The target was a GNAT family N-acetyltransferase from an unclassified Brevundimonas.

Target sequence: MSPVIETDRLILRPVAVGDYEDLCALLADPGFFRHIFPQALNAEEAWFRLLRDIGHWQVMGYGNWTIRTRDDGRYVGSVGLLNYHRIVEPAFDAPEIGWGLSPVFQGKGMAFEAAAAVVAWAEQHLKADRLVCMISPDNAPSLALAGRLGFAPYADTTYKGDAVILLERLSHEGLGNVAGH

Starting minibinder sequence: MMSERLRRVYEKLDERGRRAFLRVVERYRRNSKFSGEKPQRAFEIALAYYLKNMRGLKEEDLQEALRS

Backbone model:
Amino acid sequence: MSPVIETDRLILRPVAVGDYEDLCALLADPGFFRHIFPQALNAEEAWFRLLRDIGHWQVMGYGNWTIRTRDDGRYVGSVGLLNYHRIVEPAFDAPEIGWGLSPVFQGKGMAFEAAAAVVAWAEQHLKADRLVCMISPDNAPSLALAGRLGFAPYADTTYKGDAVILLERLSHEGLGNVAGH
Amino acid sequence: MMSERLRRVYEKLDERGRRAFLRVVERYRRNSKFSGEKPQRAFEIALAYYLKNMRGLKEEDLQEALRS
Repeated sequence: MSPVIETDRLILRPVAVGDYEDLCALLADPGFFRHIFPQALNAEEAWFRLLRDIGHWQVMGYGNWTIRTRDDGRYVGSVGLLNYHRIVEPAFDAPEIGWGLSPVFQGKGMAFEAAAAVVAWAEQHLKADRLVCMISPDNAPSLALAGRLGFAPYADTTYKGDAVILLERLSHEGLGNVAGH
Repeated sequence: MMSERLRRVYEKLDERGRRAFLRVVERYRRNSKFSGEKPQRAFEIALAYYLKNMRGLKEEDLQEALRS
């Protein structure tokens, strides 16, 4: 069965080769990359990210979804469940969620709509008791969104030389379930 | 250490919310090095939204915690 997810305004499909041109345009958009990367990513770098994420679906059975509007198929961005084998302390050892939206679609509640749907999908299709995410301390909107999705901060650390906040969400309020109390 | 804003938020939570608050604070402190103003602010934002959406903190109290 296709892992396609529909929401009120959005359709989420596993990333595919046909998304390449839209991905290139997003990664080159100053409104997007300047807040995430030191420079625009070029077409070669976009291609390797695309191949990685297509292969991720094949290997894991979950991965990065492309987000499009239901009404007219416009490219919104991406949201994903990821296992990138990141090297970071303390332990970051559960499926990771991440999202990135085109500037045109930011501020409309679409990141939450998409990410909430992926969290629900993960609870139904994965046996993981925990999800994690990694967010720059400079990214207040994403920190707020993570909190709205039920992620609590558990560490301030560095990843590849950059400061990051690590956050975790326990399935079914896992603290209560795990403690049995 | 818990900021004055977060302490006031803690006082608005019921018993389950307070246990969750303390567990998150304790876990975060164990896993974090000395942090400056920016990581502290990031922690406050994430915790306040988590408490609002998972532990019954009211929107009014969230906005007060984050206002200054």

Every structure here was predicted, and every effect on binding was judged from those models rather than measured.

The first variant combined R27→M and L47→I in the binder, and it ranked far worse than the starting design. It could not be placed reliably on the target. R27, in the binder's second helix, had lain against the target's Y154 and formed a salt bridge with its E168. Methionine cannot make that bridge, which seemed the likelier cause, since L47 only grazed the target's P153.

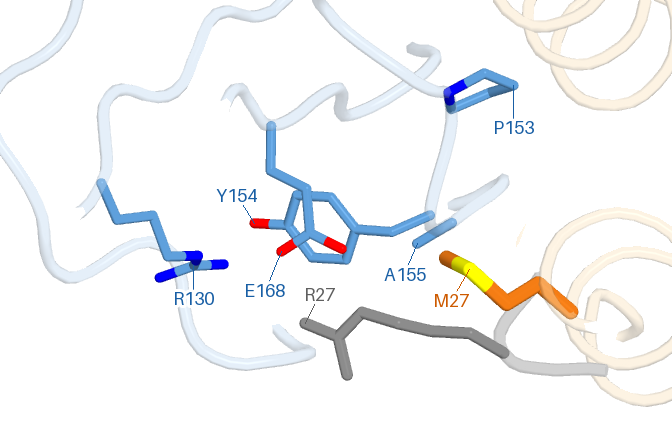
R27→M is overlaid on the earlier pose near the target's Y154 and E168, with the old side chain gray, the new one orange and target residues blue. These views use one predicted model apiece and draw its polar contacts as dashes; the text follows the consensus of the predictions, so the two can differ.

With R27→Y and Y49→F, predicted affinity fell sharply, again without a dependable binding position. The salt bridge was no longer possible, while Y49, lying against the target's helical A144, G147 and R148 from the binder's third helix, lost its hydroxyl. Either change could have mattered.

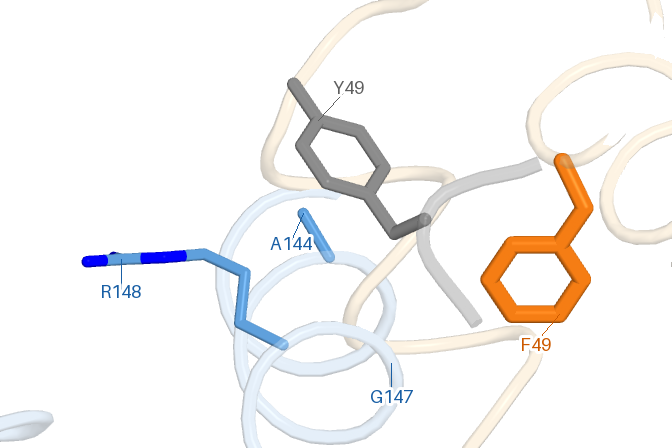
Y49→F is overlaid on the earlier pose beside the target's A144, G147 and R148.

The pair K33→D and R55→Y ranked better and became the incumbent. Loop position 33 skimmed the target's D156 both before and after, and position 55 traded a faint contact with the target's E173 for one with G174. Such marginal contacts did not explain the gain.

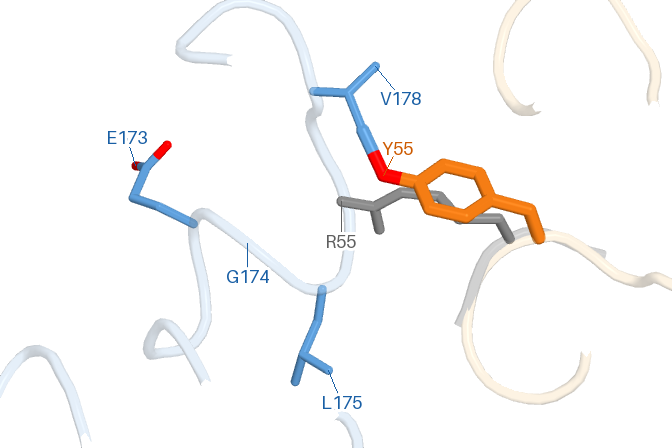
R55→Y is shown near the target's E173 and G174.

Next came F21→L, P39→F, Y50→F and N53→E. The modelled interface improved, and all four were carried forward. Where proline had touched only the target's D156, the larger F39 also reached P137 and A163. F50 kept the target's G150, F151 and A152 and added E173, while the binder's Y28 gained a hydrogen bond to D156. E53 stayed against the target's R148, a suitable neighbor for an acid, and position 21 remained off the interface. Broader packing may have helped, but no substitution could be credited alone.

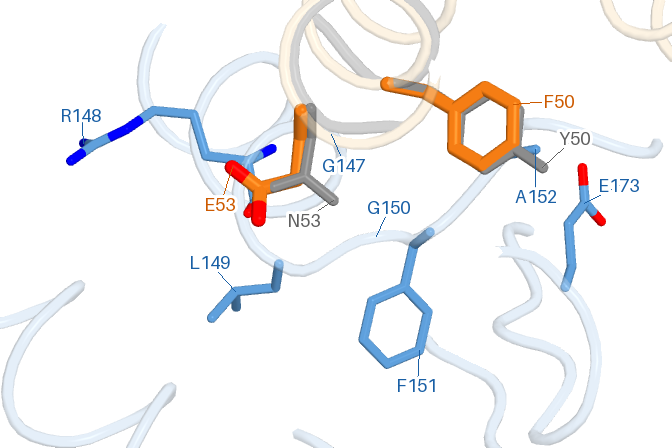
Y50→F and N53→E are shown along the target's G147 to A152 and near E173.

Y28→R with M54→E left predicted affinity about level, so the incumbent stayed. Arginine gave up tyrosine's packing on the target's P153, Y154 and A155 but formed a salt bridge with D156. E54 added a hydrogen bond to the target's H172. The new polar contacts may have offset the lost packing.

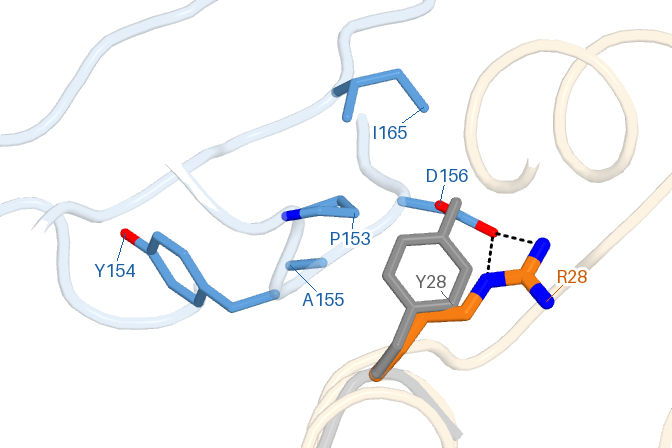
Y28→R is shown beside the target's P153 to D156.

The calculation strongly disfavored F34→Q with A42→V. Glutamine lost the loop's light touch on the target's D156. Valine still met the target's P137 and I165, but the binder's I45 and A46 both lost the target's L143, and I45 lost A144 too. The branched side chain may have propped the third helix away from the surface.

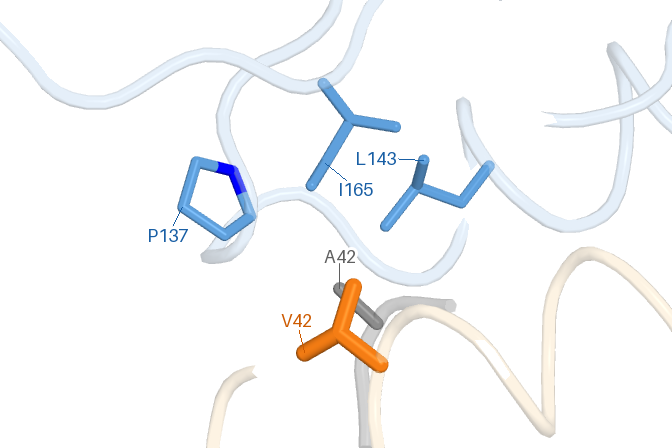
A42→V is shown among the target's P137, L143 and I165.

A variant carrying F34→Y and F39→L ranked about the same and was set aside. Y34 brushed the target's D156 as phenylalanine had. Leucine kept P137 and D156 but not A163, and the binder's S32 stopped packing on D156. Those lost contacts appeared dispensable.

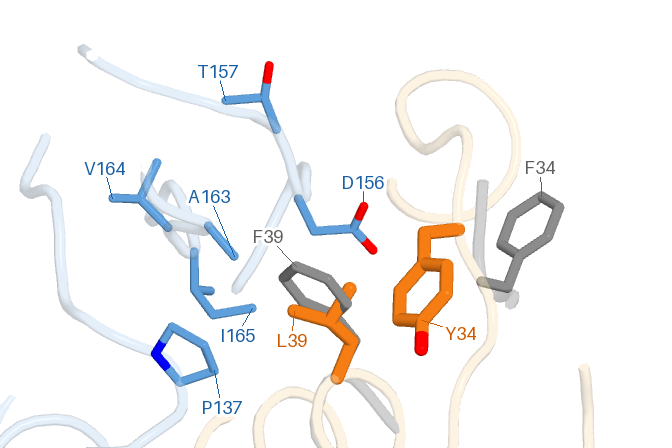
F39→L and F34→Y are shown near the target's P137, D156 and A163.

Under A42→E and L47→I, the modelled interface deteriorated badly, leaving no trustworthy placement. Alanine had fitted against the target's nonpolar P137 and I165, where a longer, charged side chain would probably be hard to bury. The peripheral L47→I, now in its second unplaced variant, could not be cleared either.

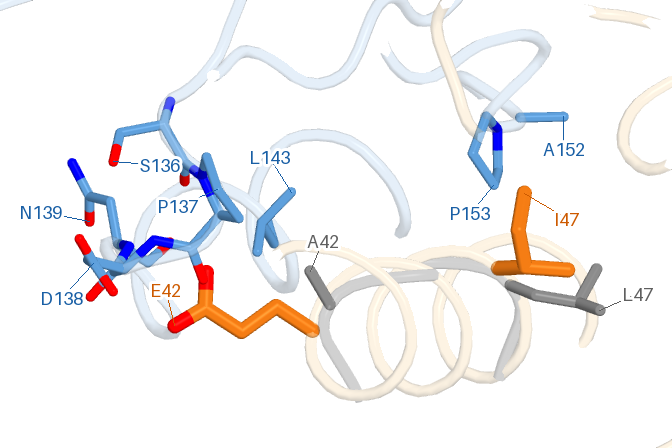
A42→E and L47→I are overlaid on the earlier pose near the target's P137, L143 and P153.

R27→E, F43→L, A46→W and Y49→D together ranked far worse, and the binder's position became uncertain. Glutamate put an acid where arginine had paired with the target's E168. Leucine shrank the side chain resting on the target's P153, tryptophan plausibly crowded L143 and P153, and aspartate removed the ring covering A144 and G147. The blame could not be divided.

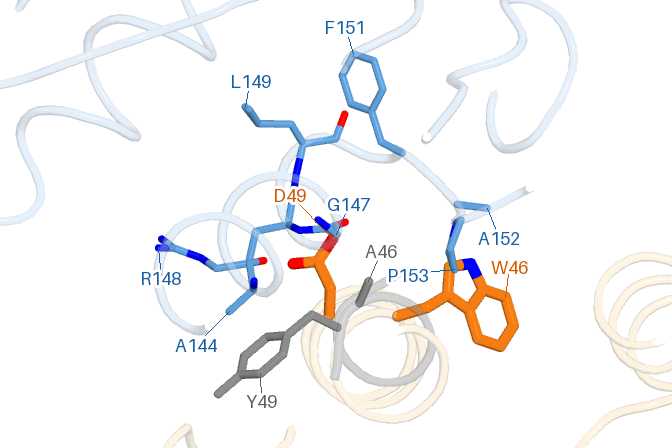
A46→W and Y49→D are overlaid on the earlier pose near the target's A144, G147 and P153.

Predicted affinity also dropped steeply with R16→I, Y28→V, F39→H and Y49→E, for which no convincing complex emerged. R16 had made no stable contact, and histidine made the side chain facing the target's P137 more polar. The likelier costs were the two tyrosines, which had covered the target's P153 to D156 and its helix around G147.

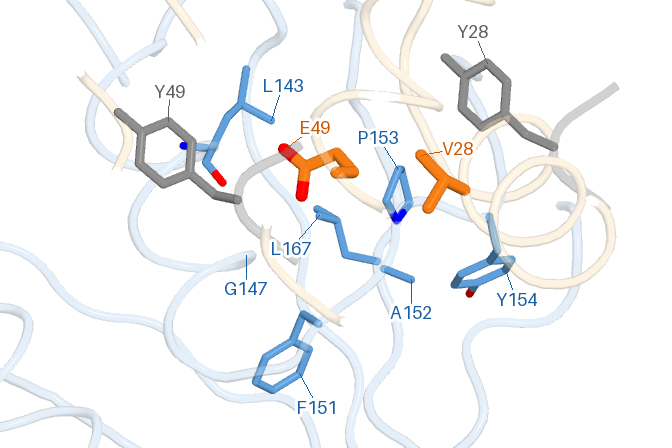
Y28→V and Y49→E are overlaid on the earlier pose near the target's G147, P153 and Y154.

V24→I with F39→T made no appreciable difference to the ranking, and the incumbent remained. Isoleucine kept the target's A152 but lost P153. Threonine held the target's P137 and D156, giving up A163 but gaining a hydrogen bond to D156. Like leucine earlier, it suggested that position 39 did not require a ring.

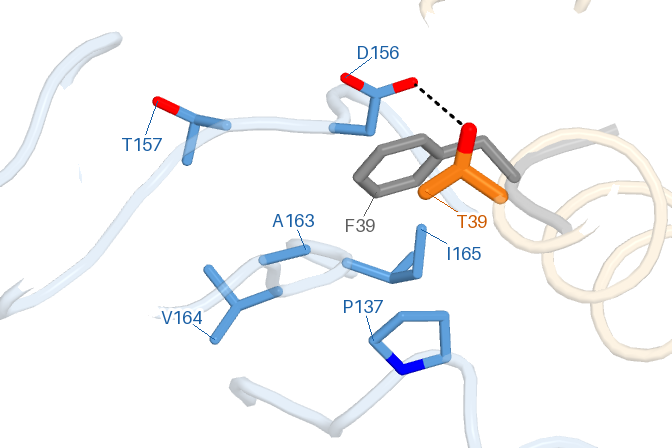
F39→T is shown beside the target's P137 and D156.

The combination of N31→E, D33→E, A42→V and F50→Y was disfavored by the calculation. E33 gained hydrogen bonds to the target's T157 and T158, but E31 lost asparagine's bond to the Y154 backbone, and Y50 lost E173. The binder's V24 left the target's A152 and P153. Its I45 also lost L143, as in the earlier V42 variant, strengthening the suspicion that valine was too bulky there.

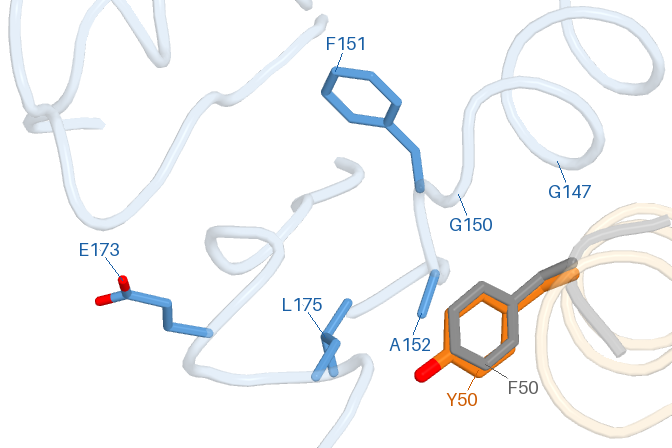
F50→Y is shown near the target's G150, F151, A152 and E173.

Y28→V with I45→H ranked far worse and yielded no reliable arrangement. Valine could not offer tyrosine's broad face or its hydrogen bond to the target's D156. Histidine brought a polar ring to where isoleucine had met the target's nonpolar L143 and A144. Both were plausible causes.

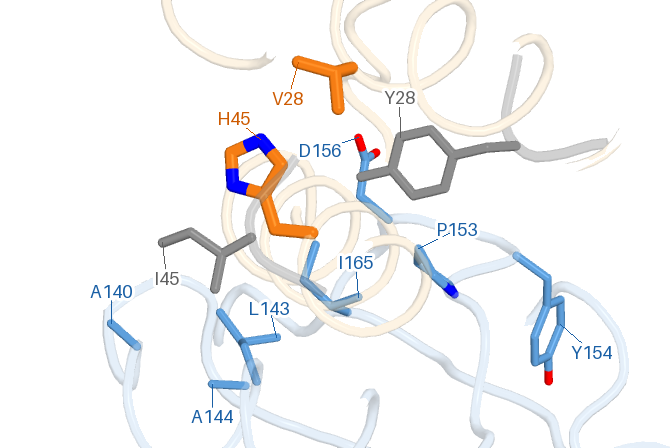
Y28→V and I45→H are overlaid on the earlier pose near the target's L143, A144, P153 and D156.

For K38→Q with A46→R, the fall in predicted affinity was again large, and the placement was unresolved. Glutamine could not reproduce lysine's salt bridge to the target's D138. Arginine, like tryptophan before it, probably demanded more room than alanine had occupied against the target's L143 and P153.

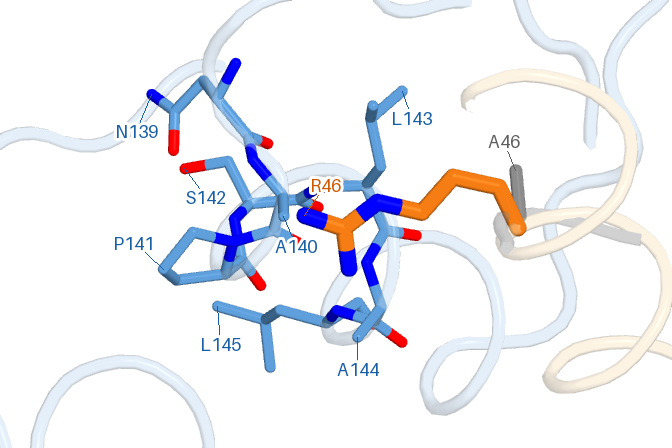
A46→R is overlaid on the earlier pose near the target's A140, L143 and A144.

D14→S with D33→K was favored by the calculation and became the incumbent. Position 14 made no lasting contact in either form. Restoring lysine at 33 removed a negative charge beside the target's D156, kept a backbone hydrogen bond to it, and added packing and a hydrogen bond with T157. The binder's N31 and F34 also gained contacts with D156. A better seated loop may explain the gain, although the reverse substitution had been part of an earlier improvement, so charge alone was no sure explanation.

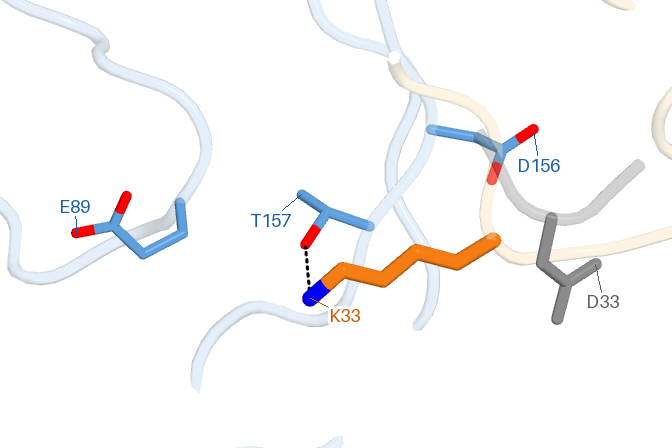
D33→K is shown near the target's E89, D156 and T157.

R27→Q with K38→Y made the modelled interface deteriorate markedly. Both new residues still hydrogen bonded to the target's acids, Q27 to E168 and Y38 to D138, but both salt bridges were gone. The binder's N31 also lost its backbone bond to D156. Neutral hydrogen bonds apparently could not stand in for the two charge pairs.

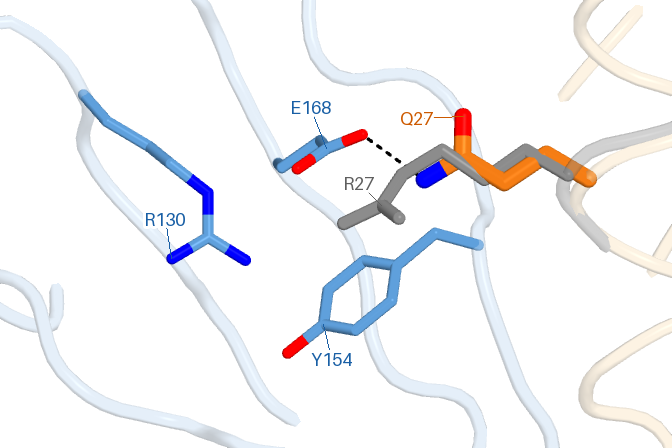
R27→Q is shown among the target's R130, Y154 and E168.

Y28→R with K33→P ranked worse, and the incumbent was kept. Arginine again exchanged aromatic packing for a salt bridge to the target's D156. Proline, which has no backbone amide hydrogen, lost the contacts with D156 and T157, and the loop's other bonds rearranged. Because R28 had been tolerated in another pairing, proline was the stronger suspect.

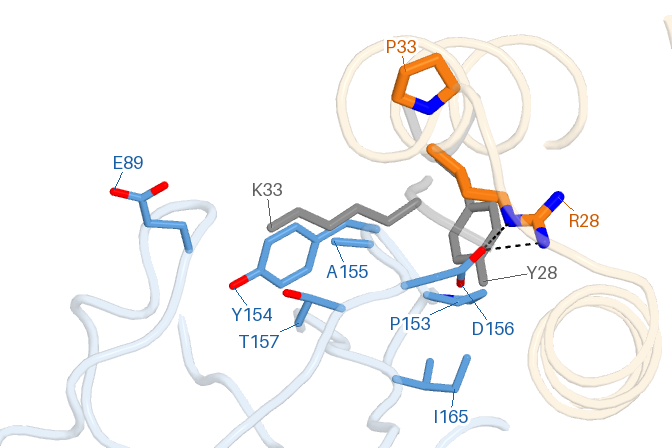
Y28→R and K33→P are shown near the target's P153 to T157.

The best design overall was the one produced by D14→S with D33→K, and it ranked far better than the start. It carried D14→S, F21→L, P39→F, Y50→F, N53→E and R55→Y, with position 33 back at lysine.

Final sequence: MMSERLRRVYEKLSERGRRALLRVVERYRRNSKFSGEKFQRAFEIALAYFLKEMYGLKEEDLQEALRS

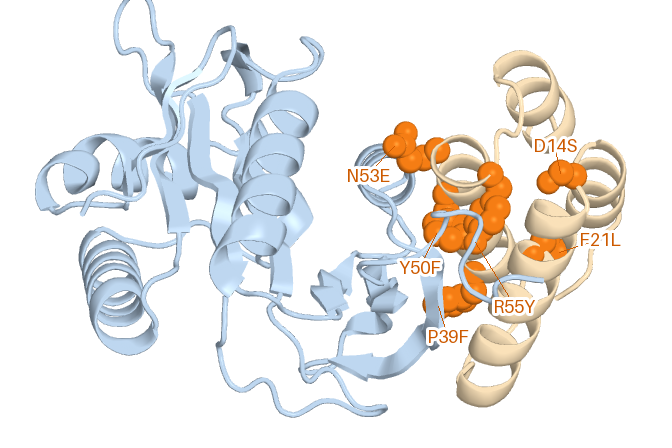
The final complex is shown with the target pale blue, the binder pale orange and the side chains that differ from the start as orange spheres.

Because substitutions came in groups, the lessons were inferences. The predictions favored positive side chains at binder positions 27 and 38, paired with the target's E168 and D138. They favored small residues at 42 and 46, apparently letting the third helix sit close, with nonpolar I45 against the target's L143 and A144 and the rings of Y49 and F50 spanning A144 to A152. Along the target's P153 to T157, they favored a long side chain such as tyrosine at 28, together with N31 and a loop able to hydrogen bond to D156. Position 39 accepted phenylalanine, leucine or threonine. The calculation disfavored variants that removed either salt bridge, enlarged either alanine, replaced I45 or Y49, or put valine at 28 or proline at 33.